User: The target is the bacterial ribosomal RNA small subunit methyltransferase G, from Pseudomonadota, and the binder is a 74-residue minibinder.

Target sequence: MNKEDLKGHLEKRLKALGLSTTHTQQEALLDFVALLHRWNQAFNLTAVREPDLMIDRHIIDSLSIAPYLAGDDFLDVGTGAGLPGIPLSIVYPQRQFFLLDSNQKRQIFVSQAAKSLLLNNVQCICQTVQTYQAERKFSTILTRAFAPLAEMVQLCAHLLASDGRFFAMMGKTSSELLMLPPGFQVENLIKLKVPGERAERHLAIIKFE

Starting binder: SLKALLKDILEPIFIALLKKLVKADGDDDDYYDDDYDGDYASDSAFSGNSDVGSPYAGYYKALRKLNNAALDAV

Backbone model:
């Protein structure tokens, strides 16, 4: 697809999500897709090869959780190619995003994306979650296919604010939702409507209580 | 514009340098698995060891600083 076709595709999908975006934000999302596509040729950052599929499976997927977000500071654990962190940071420029990944190659890409897109609200952290000793706790911790749910909660619990929530992006649900570490419970389980996606997508919102 | 042209020149050079470093490092983690339905084993597939402890970590940091300086000069 050429650039004008990709722009129309993105705009249609964003409208289907019900997400209000500016022209500048849409251009930044397209620029991110173009950057990811170029870098993926060299580094295999994602198995999704085609830009139109990157819009559906990465951009729109990442933004599908936007209606449920609250607060101003977000830790994206295992951000990979910057997902969901970079798309969210583009559409929420006044919220702060900390993008954590232990792989140097992926973090170089994410740092390049943040700099190239002039994202002043992004901090890139190249550490394991276990060794990350942030001077703060986070009100919201985002994950996208990072680890089994109980393990994710266990590894990230030391970073969660007392009234904080995990936002775990999942495909199909399973019994693992019933097997969280003591004190953690699923507050809400949302079946996401992700335009262009046939597979099931869910958001599990998890808190300590 | 000149800035856009210089960025078009600098990015392939940076990718080429990073690609040589990744090859020398032997980094096996070629891509992040984006398929929710088959990827819970991904923590074992990505290894518990990170590149942070790699003997090449200093070179990645230096390359990042060089690239940032070049982009700031544009």
């Amino acid at each position: 697809m050429n650039k004008e076709d990709l722009k129309g595709h993105l705009e249609k999908r964003l409208k289907a999500l019900g997400l209000s975006t500016t022209h500048t934000q849409q251009e930044a999302l397209l620029d991110f897709v173009a950057l990811l596509h170029r870098w993926n040729q060299a580094f295999n950052l994602t198995a999704v090869r085609e830009p139109d599929l990157m819009i559906d499976r990465h951009i729109i997927d990442s933004l599908s959780i936007a209606p449920y977000l609250a607060g101003d500071d977000f830790l994206d654990v295992g951000t990979g190619a910057g997902l969901p962190g970079i798309p969210l940071s583009i559409v929420y420029p006044q919220r702060q995003f900390f993008l954590l990944d232990s792989n140097q190659k992926r973090q170089i890409f994410v740092s390049q994306a943040a700099k190239s897109l002039l994202l002043n609200n992004v901090q890139c952290i190249c550490q394991t979650v276990q060794t990350y000793q942030a001077e703060r706790k986070f009100s919201t911790i985002l994950t996208r296919a990072f680890a089994p749910l109980a393990e994710m909660v266990q590894l990230c619990a030391h970073l969660l604010a007392s009234d904080g929530r995990f936002f775990a992006m999942m495909g199909k649900t399973s019994s693992e939702l019933l097997m969280l570490p003591p004190g953690f419970q699923v507050e809400n389980l949302i079946k996401l409507k992700v335009p262009g996606e046939r597979a099931e997508r869910h958001l599990a919102i998890i808190k300590f209580e | 514009s000149l800035k856009a042209l210089l960025k078009d020149i600098l990015e392939p050079i940076f990718i080429a340098l990073l690609k040589k470093l990744v090859k020398a490092d032997g980094d096996d983690d070629d891509y992040y698995d984006d398929d929710y339905d088959g990827d819970y084993a991904s923590d074992s597939a990505f290894s518990g060891n990170s590149d942070v402890g790699s003997p090449y970590a200093g070179y990645y940091k230096a390359l990042r600083k060089l690239n940032n300086a070049a982009l700031d000069a544009v």

What does the site look like?

Model: All structures and binding outcomes here come from computed models of the complex, not from measurements. The binder's first helix lies against target Arg38, Trp39, Phe43 and Ile108, and its second follows target Gln104, Ile108, Gln112 and Lys115. The long loop between them reaches target loops around Asn44 and Ser102.

User: Binder loop residue Tyr31 rests against target Asn44 through Ala47, with a backbone hydrogen bond to Asn44. Which binds more tightly, p.Tyr31Asp or the starting design?

Model: Neither; they look equivalent in the predictions, so the start remains the current lead. Asp31 only grazes target Asn44. Elsewhere, binder Arg64 meets target Ile108 and binder Asp34 loses its packing against target His58. The ring's contacts appear dispensable.

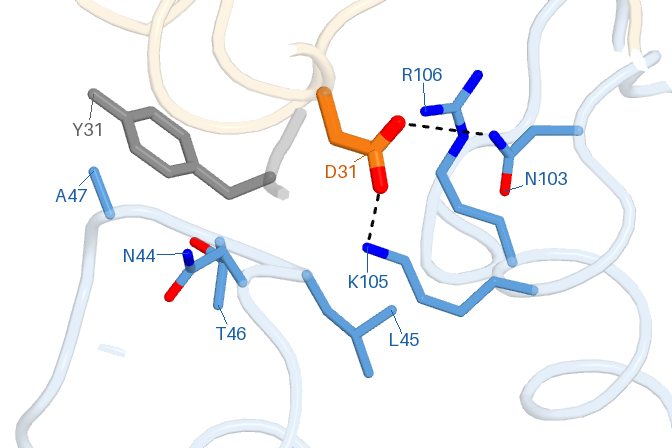
Close-up of p.Tyr31Asp near target Asn44 through Ala47, with the old side chain gray, the new one orange and target residues blue. The close-ups each come from a single predicted structure, whose polar contacts are dashed; the text follows the consensus of the predictions, so the two can differ.

User: Binder Leu71, in the second helix, leans on target Lys115. Could p.Leu71Asp boost affinity?

Model: No, it is predicted to reduce binding sharply, and is dropped. The variant has no reliable modelled placement, so its contacts are unknown. Leucine may provide nonpolar cover for the lysine's hydrocarbon stem, which an opposite charge cannot replace.

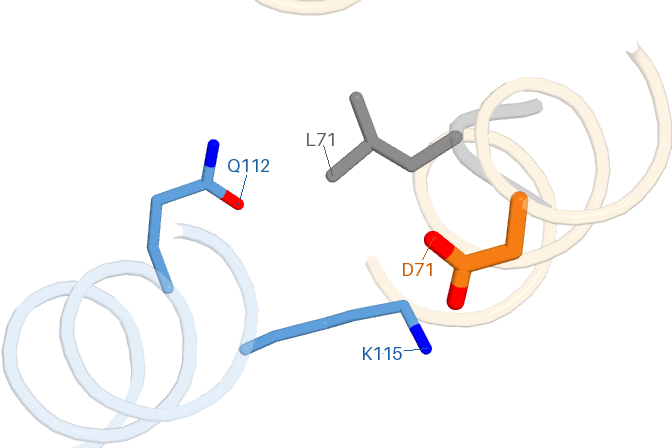
The p.Leu71Asp variant laid onto the earlier design's pose, beside target Gln112 and Lys115.

User: In the same helix, binder Asn67 hydrogen-bonds to target Gln112. Does p.Asn67Tyr hurt binding?

Model: No, it is predicted to help, and this variant becomes the current lead. Tyr67 lies against Gln112, suggesting that a broad ring serves better here than a small polar group. The gain comes although binder Tyr31 leaves target Thr46 and binder Asp51 loses hydrogen bonds to the backbone of target Ser102 and Gln104.

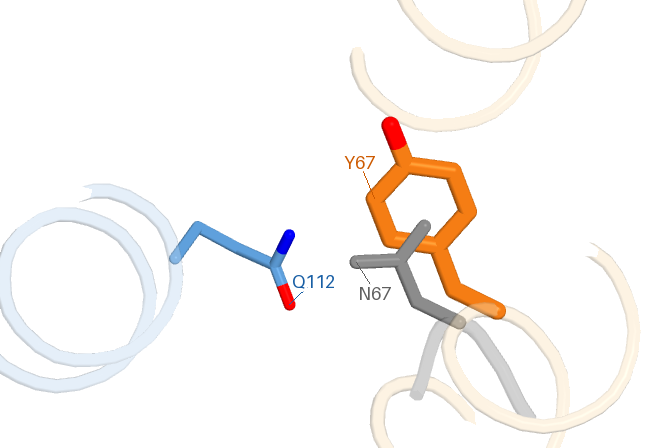
Close-up of p.Asn67Tyr with target Gln112.

User: Binder Ile15, in the first helix, sits against target Trp39 and Phe43. Which binds more tightly, p.Ile15Phe or the current lead?

Model: The current lead does, by a wide predicted margin, and it stays. Phe15 touches both aromatics plus target Ala42, but binder Asp51 loses its bond to target Asn103, and binder Val52 leaves target Gln127. The larger ring may fit poorly and shift the binder.

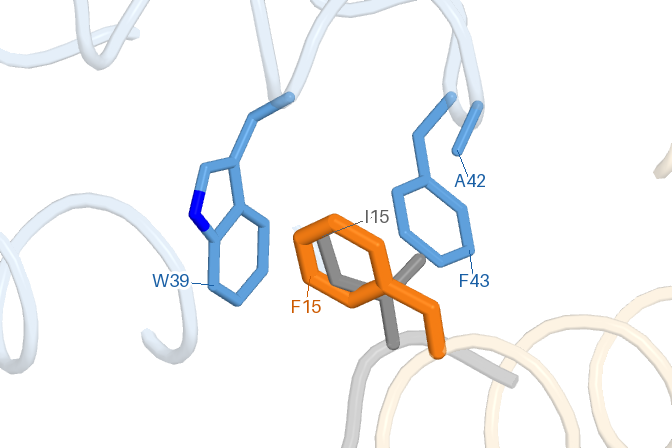
Close-up of p.Ile15Phe with target Trp39, Ala42 and Phe43.

User: Binder loop residue Phe46 has no consistent target contact in the current lead. Could p.Phe46His boost affinity?

Model: No, predicted binding stays level, so phenylalanine is retained. His46 merely brushes target Glu151, probably too lightly to make a useful polar interaction.

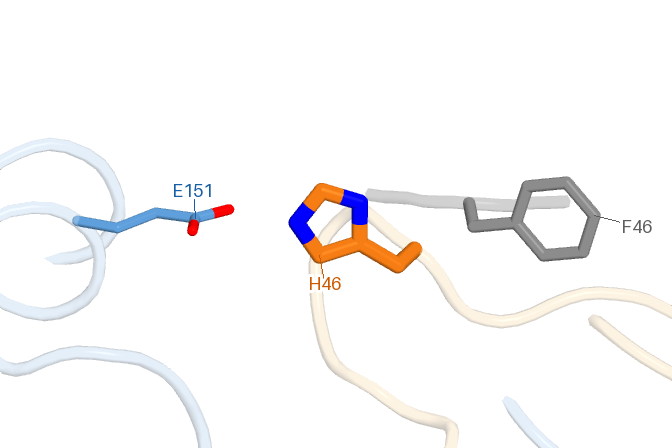
View of p.Phe46His near target Glu151, with the old binder laid onto the new pose.

User: Binder Glu11, in the first helix, forms a salt bridge with target Arg38. Does p.Glu11Phe hurt binding?

Model: Yes, it hurts predicted binding, and glutamate stays. Phe11 settles against target Arg38 and Trp39, but that packing apparently does not repay the lost charge pair.

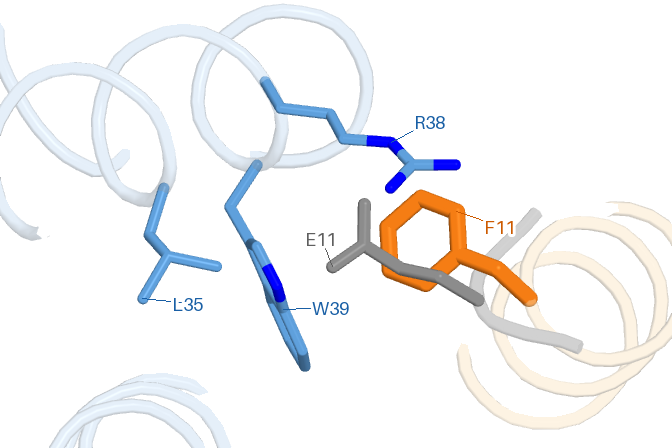
Close-up of p.Glu11Phe with target Leu35, Arg38 and Trp39.

User: Binder Tyr67 rests on target Gln112. Which holds the target more tightly, p.Tyr67Asp or the current lead?

Model: The current lead is predicted to bind far more tightly, so tyrosine remains. The models yield no trustworthy arrangement from which to read new contacts. With tyrosine ahead of asparagine and aspartate far behind tyrosine, this position plausibly favors a large neutral surface over a short, charged group.

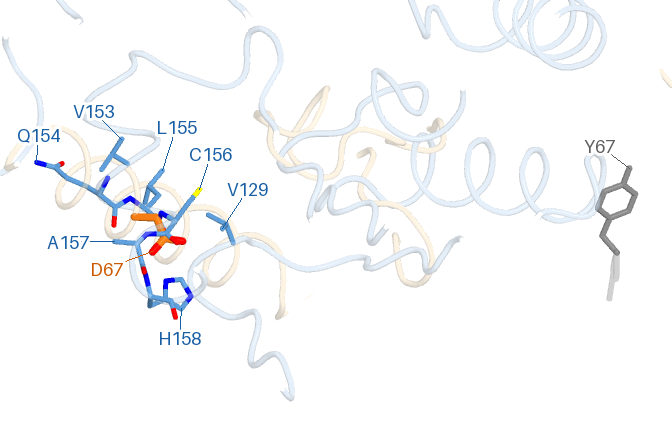
The p.Tyr67Asp variant laid onto the earlier design's pose, with target Val129 and Val153 through His158 drawn.

User: Binder loop residue Asp51 touches and hydrogen-bonds to target Asn103. Could p.Asp51Asn boost affinity?

Model: Yes, it likely boosts binding according to the models, and joins Tyr67 in the current lead. Asn51 pairs backbone to backbone with target Ser102, and both lies against target Gln104 and hydrogen-bonds to its backbone. A neutral amide can donate as well as accept hydrogen bonds, which may seat this loop better.

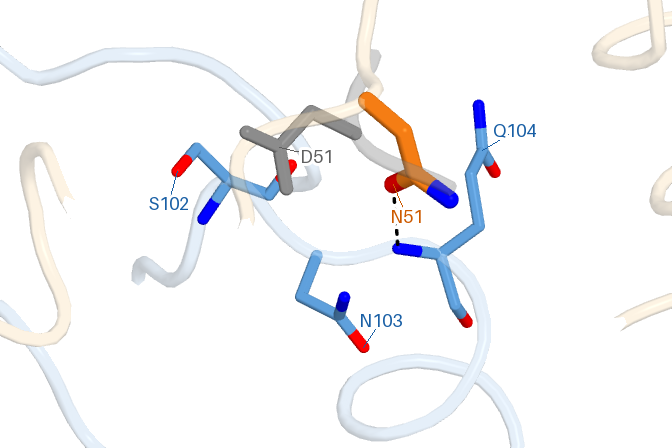
Close-up of p.Asp51Asn with target Ser102, Asn103 and Gln104.

User: Binder loop residue Asp27 has a hydrogen bond to target Asn103 and a salt bridge to target Lys105. Does p.Asp27Met hurt binding?

Model: No, computed binding is essentially unchanged, and the current lead stands. Met27 only skims Asn103, while binder Asp34 gains a hydrogen bond to target His58 and binder Phe46 reaches target Val77. Those gains may offset the loss, or the original polar contacts may be worth little.

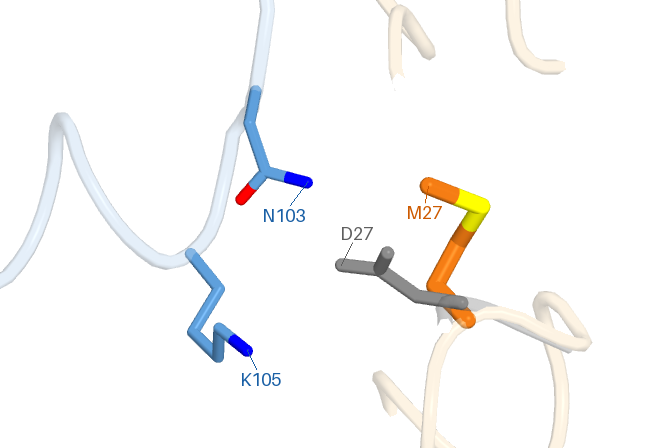
Close-up of p.Asp27Met with target Asn103 and Lys105.

User: Binder Arg64, in the second helix, makes only glancing contact with target Ile108 and Ser111. Which binds more tightly, p.Arg64Glu or the current lead?

Model: The variant does in the predictions, and it becomes the current lead. Glu64 fits against Ile108 and hydrogen-bonds to target Ser111 and Gln112, while binder Asn68 also gains a bond to Gln112. The shorter side chain seems well placed to accept hydrogen bonds, and its charge may suit this lysine-bearing target helix.

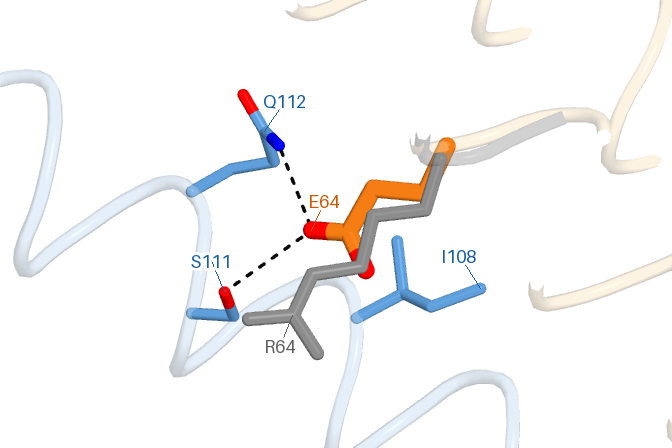
Close-up of p.Arg64Glu with target Ile108, Ser111 and Gln112.

User: Binder Pro12, in the first helix, makes no lasting contact with the target. Could p.Pro12Lys strengthen binding?

Model: No, binding is expected to stay level, and the substitution is not kept. Lys12 does not engage the target either. Replacing proline often steadies a helix, but no benefit shows at this interface.

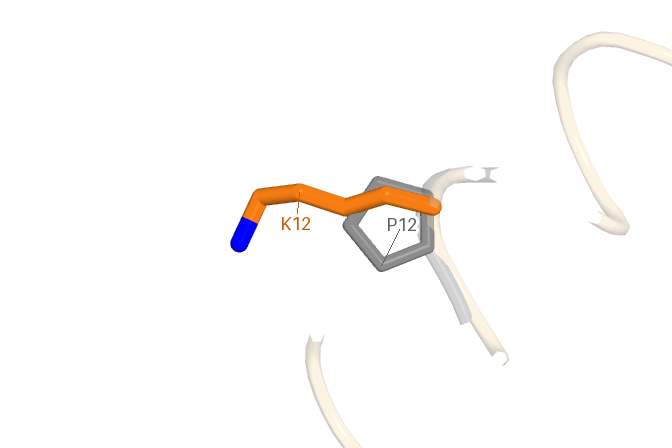
Close-up of p.Pro12Lys, with no target residue near enough to draw.

User: Binder loop residue Ser42 also lacks a regular target partner. Does p.Ser42Ala hurt binding?

Model: No, modelled binding is about the same, and serine stays. Ala42 finds no partner either. Binder Tyr36 picks up target Ala145, while binder Ser50 and Val52 lose hydrogen bonds to target Ser102, a rearrangement with apparently little net cost.

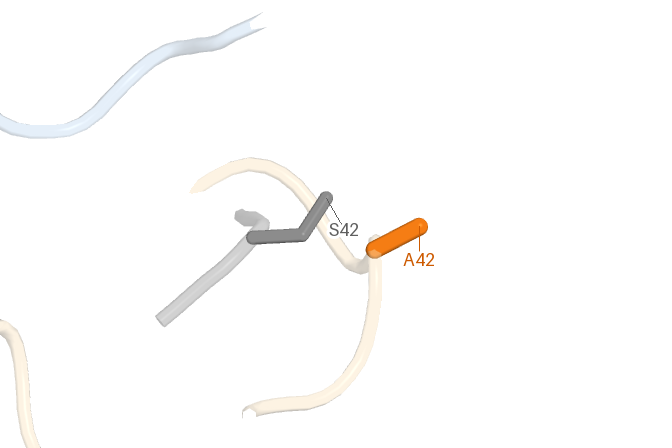
View of p.Ser42Ala, with the old binder laid onto the new pose and no target residue close enough to draw.

User: Binder loop residue Asp39 lightly brushes target Lys172, Ala199 and Arg201. Which binds more tightly, p.Asp39Glu or the current lead?

Model: Neither; their predicted binding is equivalent, so the current lead stays. Glu39 holds no stable contact despite its longer reach. Again binder Tyr36 gains target Ala145, and binder Ser50 and Val52 lose their bonds to target Ser102. Position 39 seems peripheral.

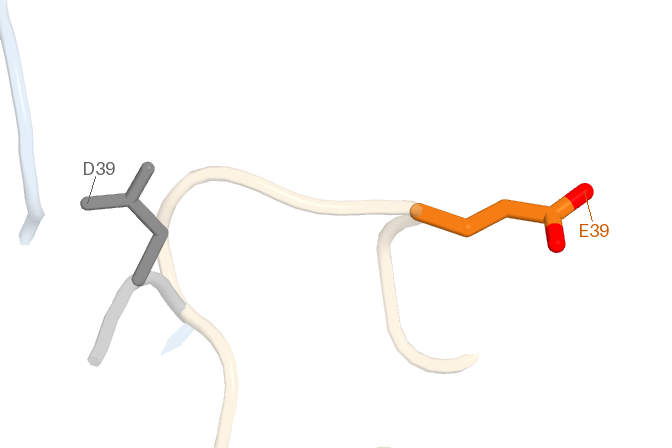
View of p.Asp39Glu, with the old binder laid onto the new pose and no target residue within drawing range.

User: Back in the first helix, binder Ile15 contacts target Trp39 and Phe43. Could p.Ile15Leu boost affinity?

Model: No, predicted affinity stays level, and isoleucine is retained. Leu15 keeps both aromatic partners, while binder Val22 reaches target Phe43 and binder Asp29 gains hydrogen bonds with target Asn44. The patch seems to accept either medium-sized aliphatic shape, whereas phenylalanine is probably too bulky.

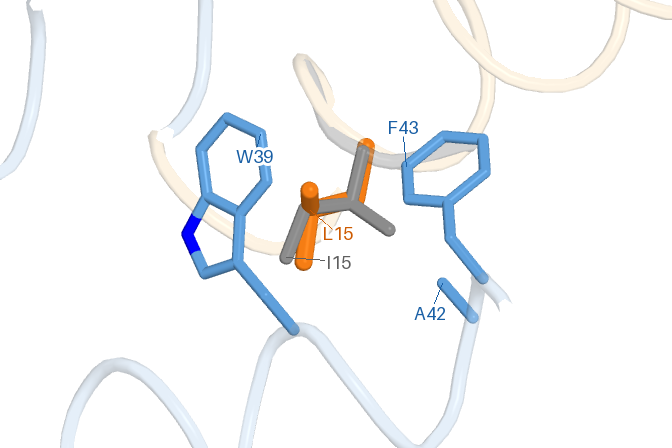
Close-up of p.Ile15Leu with target Trp39, Ala42 and Phe43.

User: In the current lead, binder loop residue Tyr36 just grazes target Arg57. Does p.Tyr36Asp hurt binding?

Model: No, predicted binding is essentially unchanged, and the variant is set aside. Asp36 has no persistent target contact. In the starting model Tyr36 sits among target Asp61, Arg144, Met170 and Arg201, but in the current lead binder Tyr40 has those partners, which may explain the tolerance.

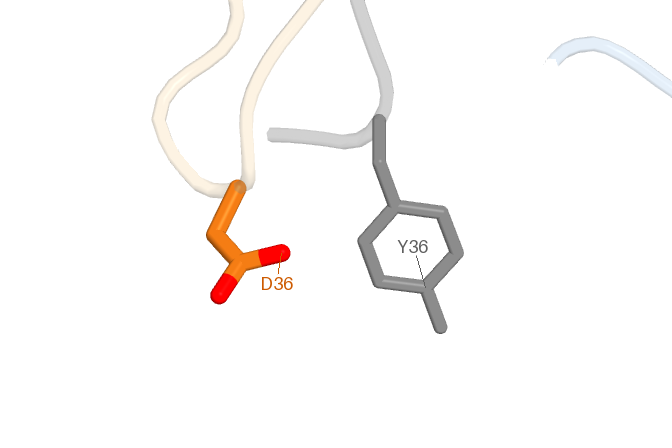
View of p.Tyr36Asp, with the old binder laid onto the new pose and no target residue near enough to show.

User: Binder loop residue Ala41 has no settled contact with the target. Which binds more tightly, p.Ala41Trp or the current lead?

Model: Neither; the predictions put them level, and alanine stays. Trp41 spreads over target Phe146, Ala147, Pro148 and Glu151. Binder Asp29 also gains packing and hydrogen bonds with target Asn44, while binder Val52 loses its backbone bond to target Ser102. The contacts do not clearly explain why the added surface brings no gain.

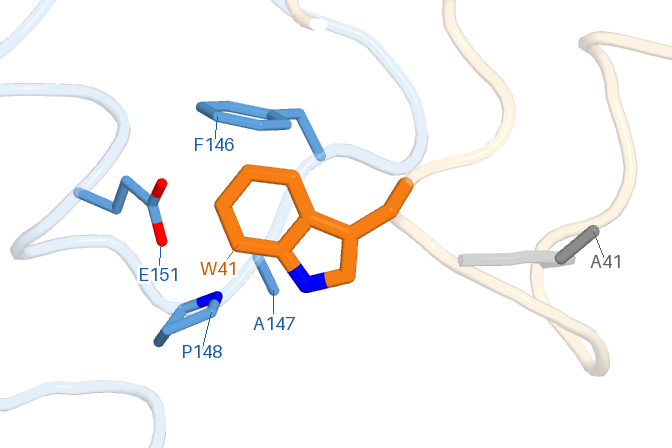
View of p.Ala41Trp with target Phe146, Ala147, Pro148 and Glu151, the old binder laid onto the new pose.

User: Binder Tyr60, in the second helix, lies across target Gln104 and Ile108. Does p.Tyr60Ile hurt binding?

Model: Yes, it is predicted to weaken binding, so tyrosine stays. Ile60 keeps both partners, but binder Ser50, Asn51 and Val52 all lose hydrogen bonds to target Ser102. New contacts, including binder Lys7 with target Ser116 and binder Phe14 with target Gln112, apparently do not compensate. The ring may help hold the neighboring loop in place.

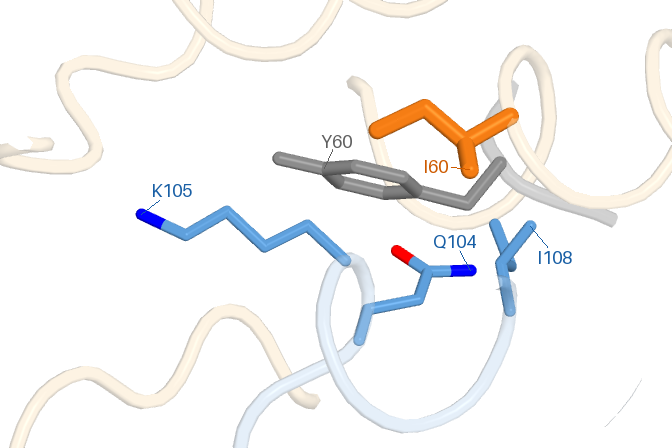
Close-up of p.Tyr60Ile with target Gln104, Lys105 and Ile108.

User: Which design comes out best overall?

Model: It is p.Asp51Asn + p.Arg64Glu + p.Asn67Tyr, which has a confidently modelled interface and is predicted to bind far better than the start.

Its sequence: SLKALLKDILEPIFIALLKKLVKADGDDDDYYDDDYDGDYASDSAFSGNSNVGSPYAGYYKALEKLYNAALDAV

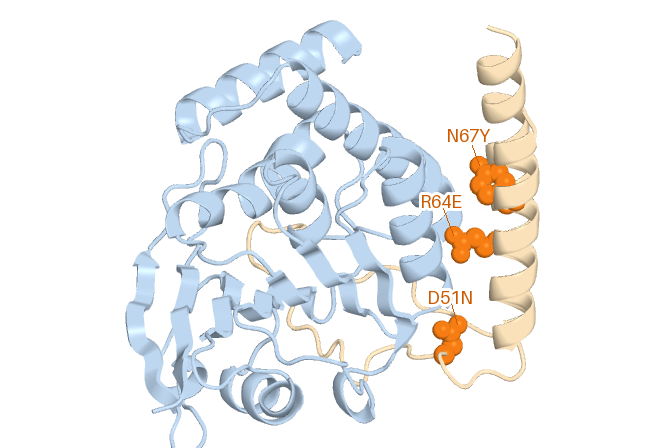
The whole final complex, with the target pale blue, the binder pale orange and side chains that differ from the start as orange spheres.

User: What does this target want from a binder?

Model: The predictions favor a nonpolar first-helix face, with binder Phe14, Ile15 and Leu18 covering the patch formed by target Trp39, Phe43 and Ile108. Position 15 suits isoleucine or leucine, and position 11 an acid facing target Arg38.

Along the second helix, they favor tyrosine at 60, glutamate at 64 to bond with target Ser111 and Gln112, tyrosine at 67 against Gln112, and leucine at 71 against target Lys115. In the loop, they prefer asparagine to aspartate at 51, beside the target backbone at Ser102 and Gln104. The other loop substitutions make little difference, even when they add contacts.

They argue against aspartate at binder positions 67 and 71, phenylalanine at 11 and 15, and isoleucine in place of the ring at 60.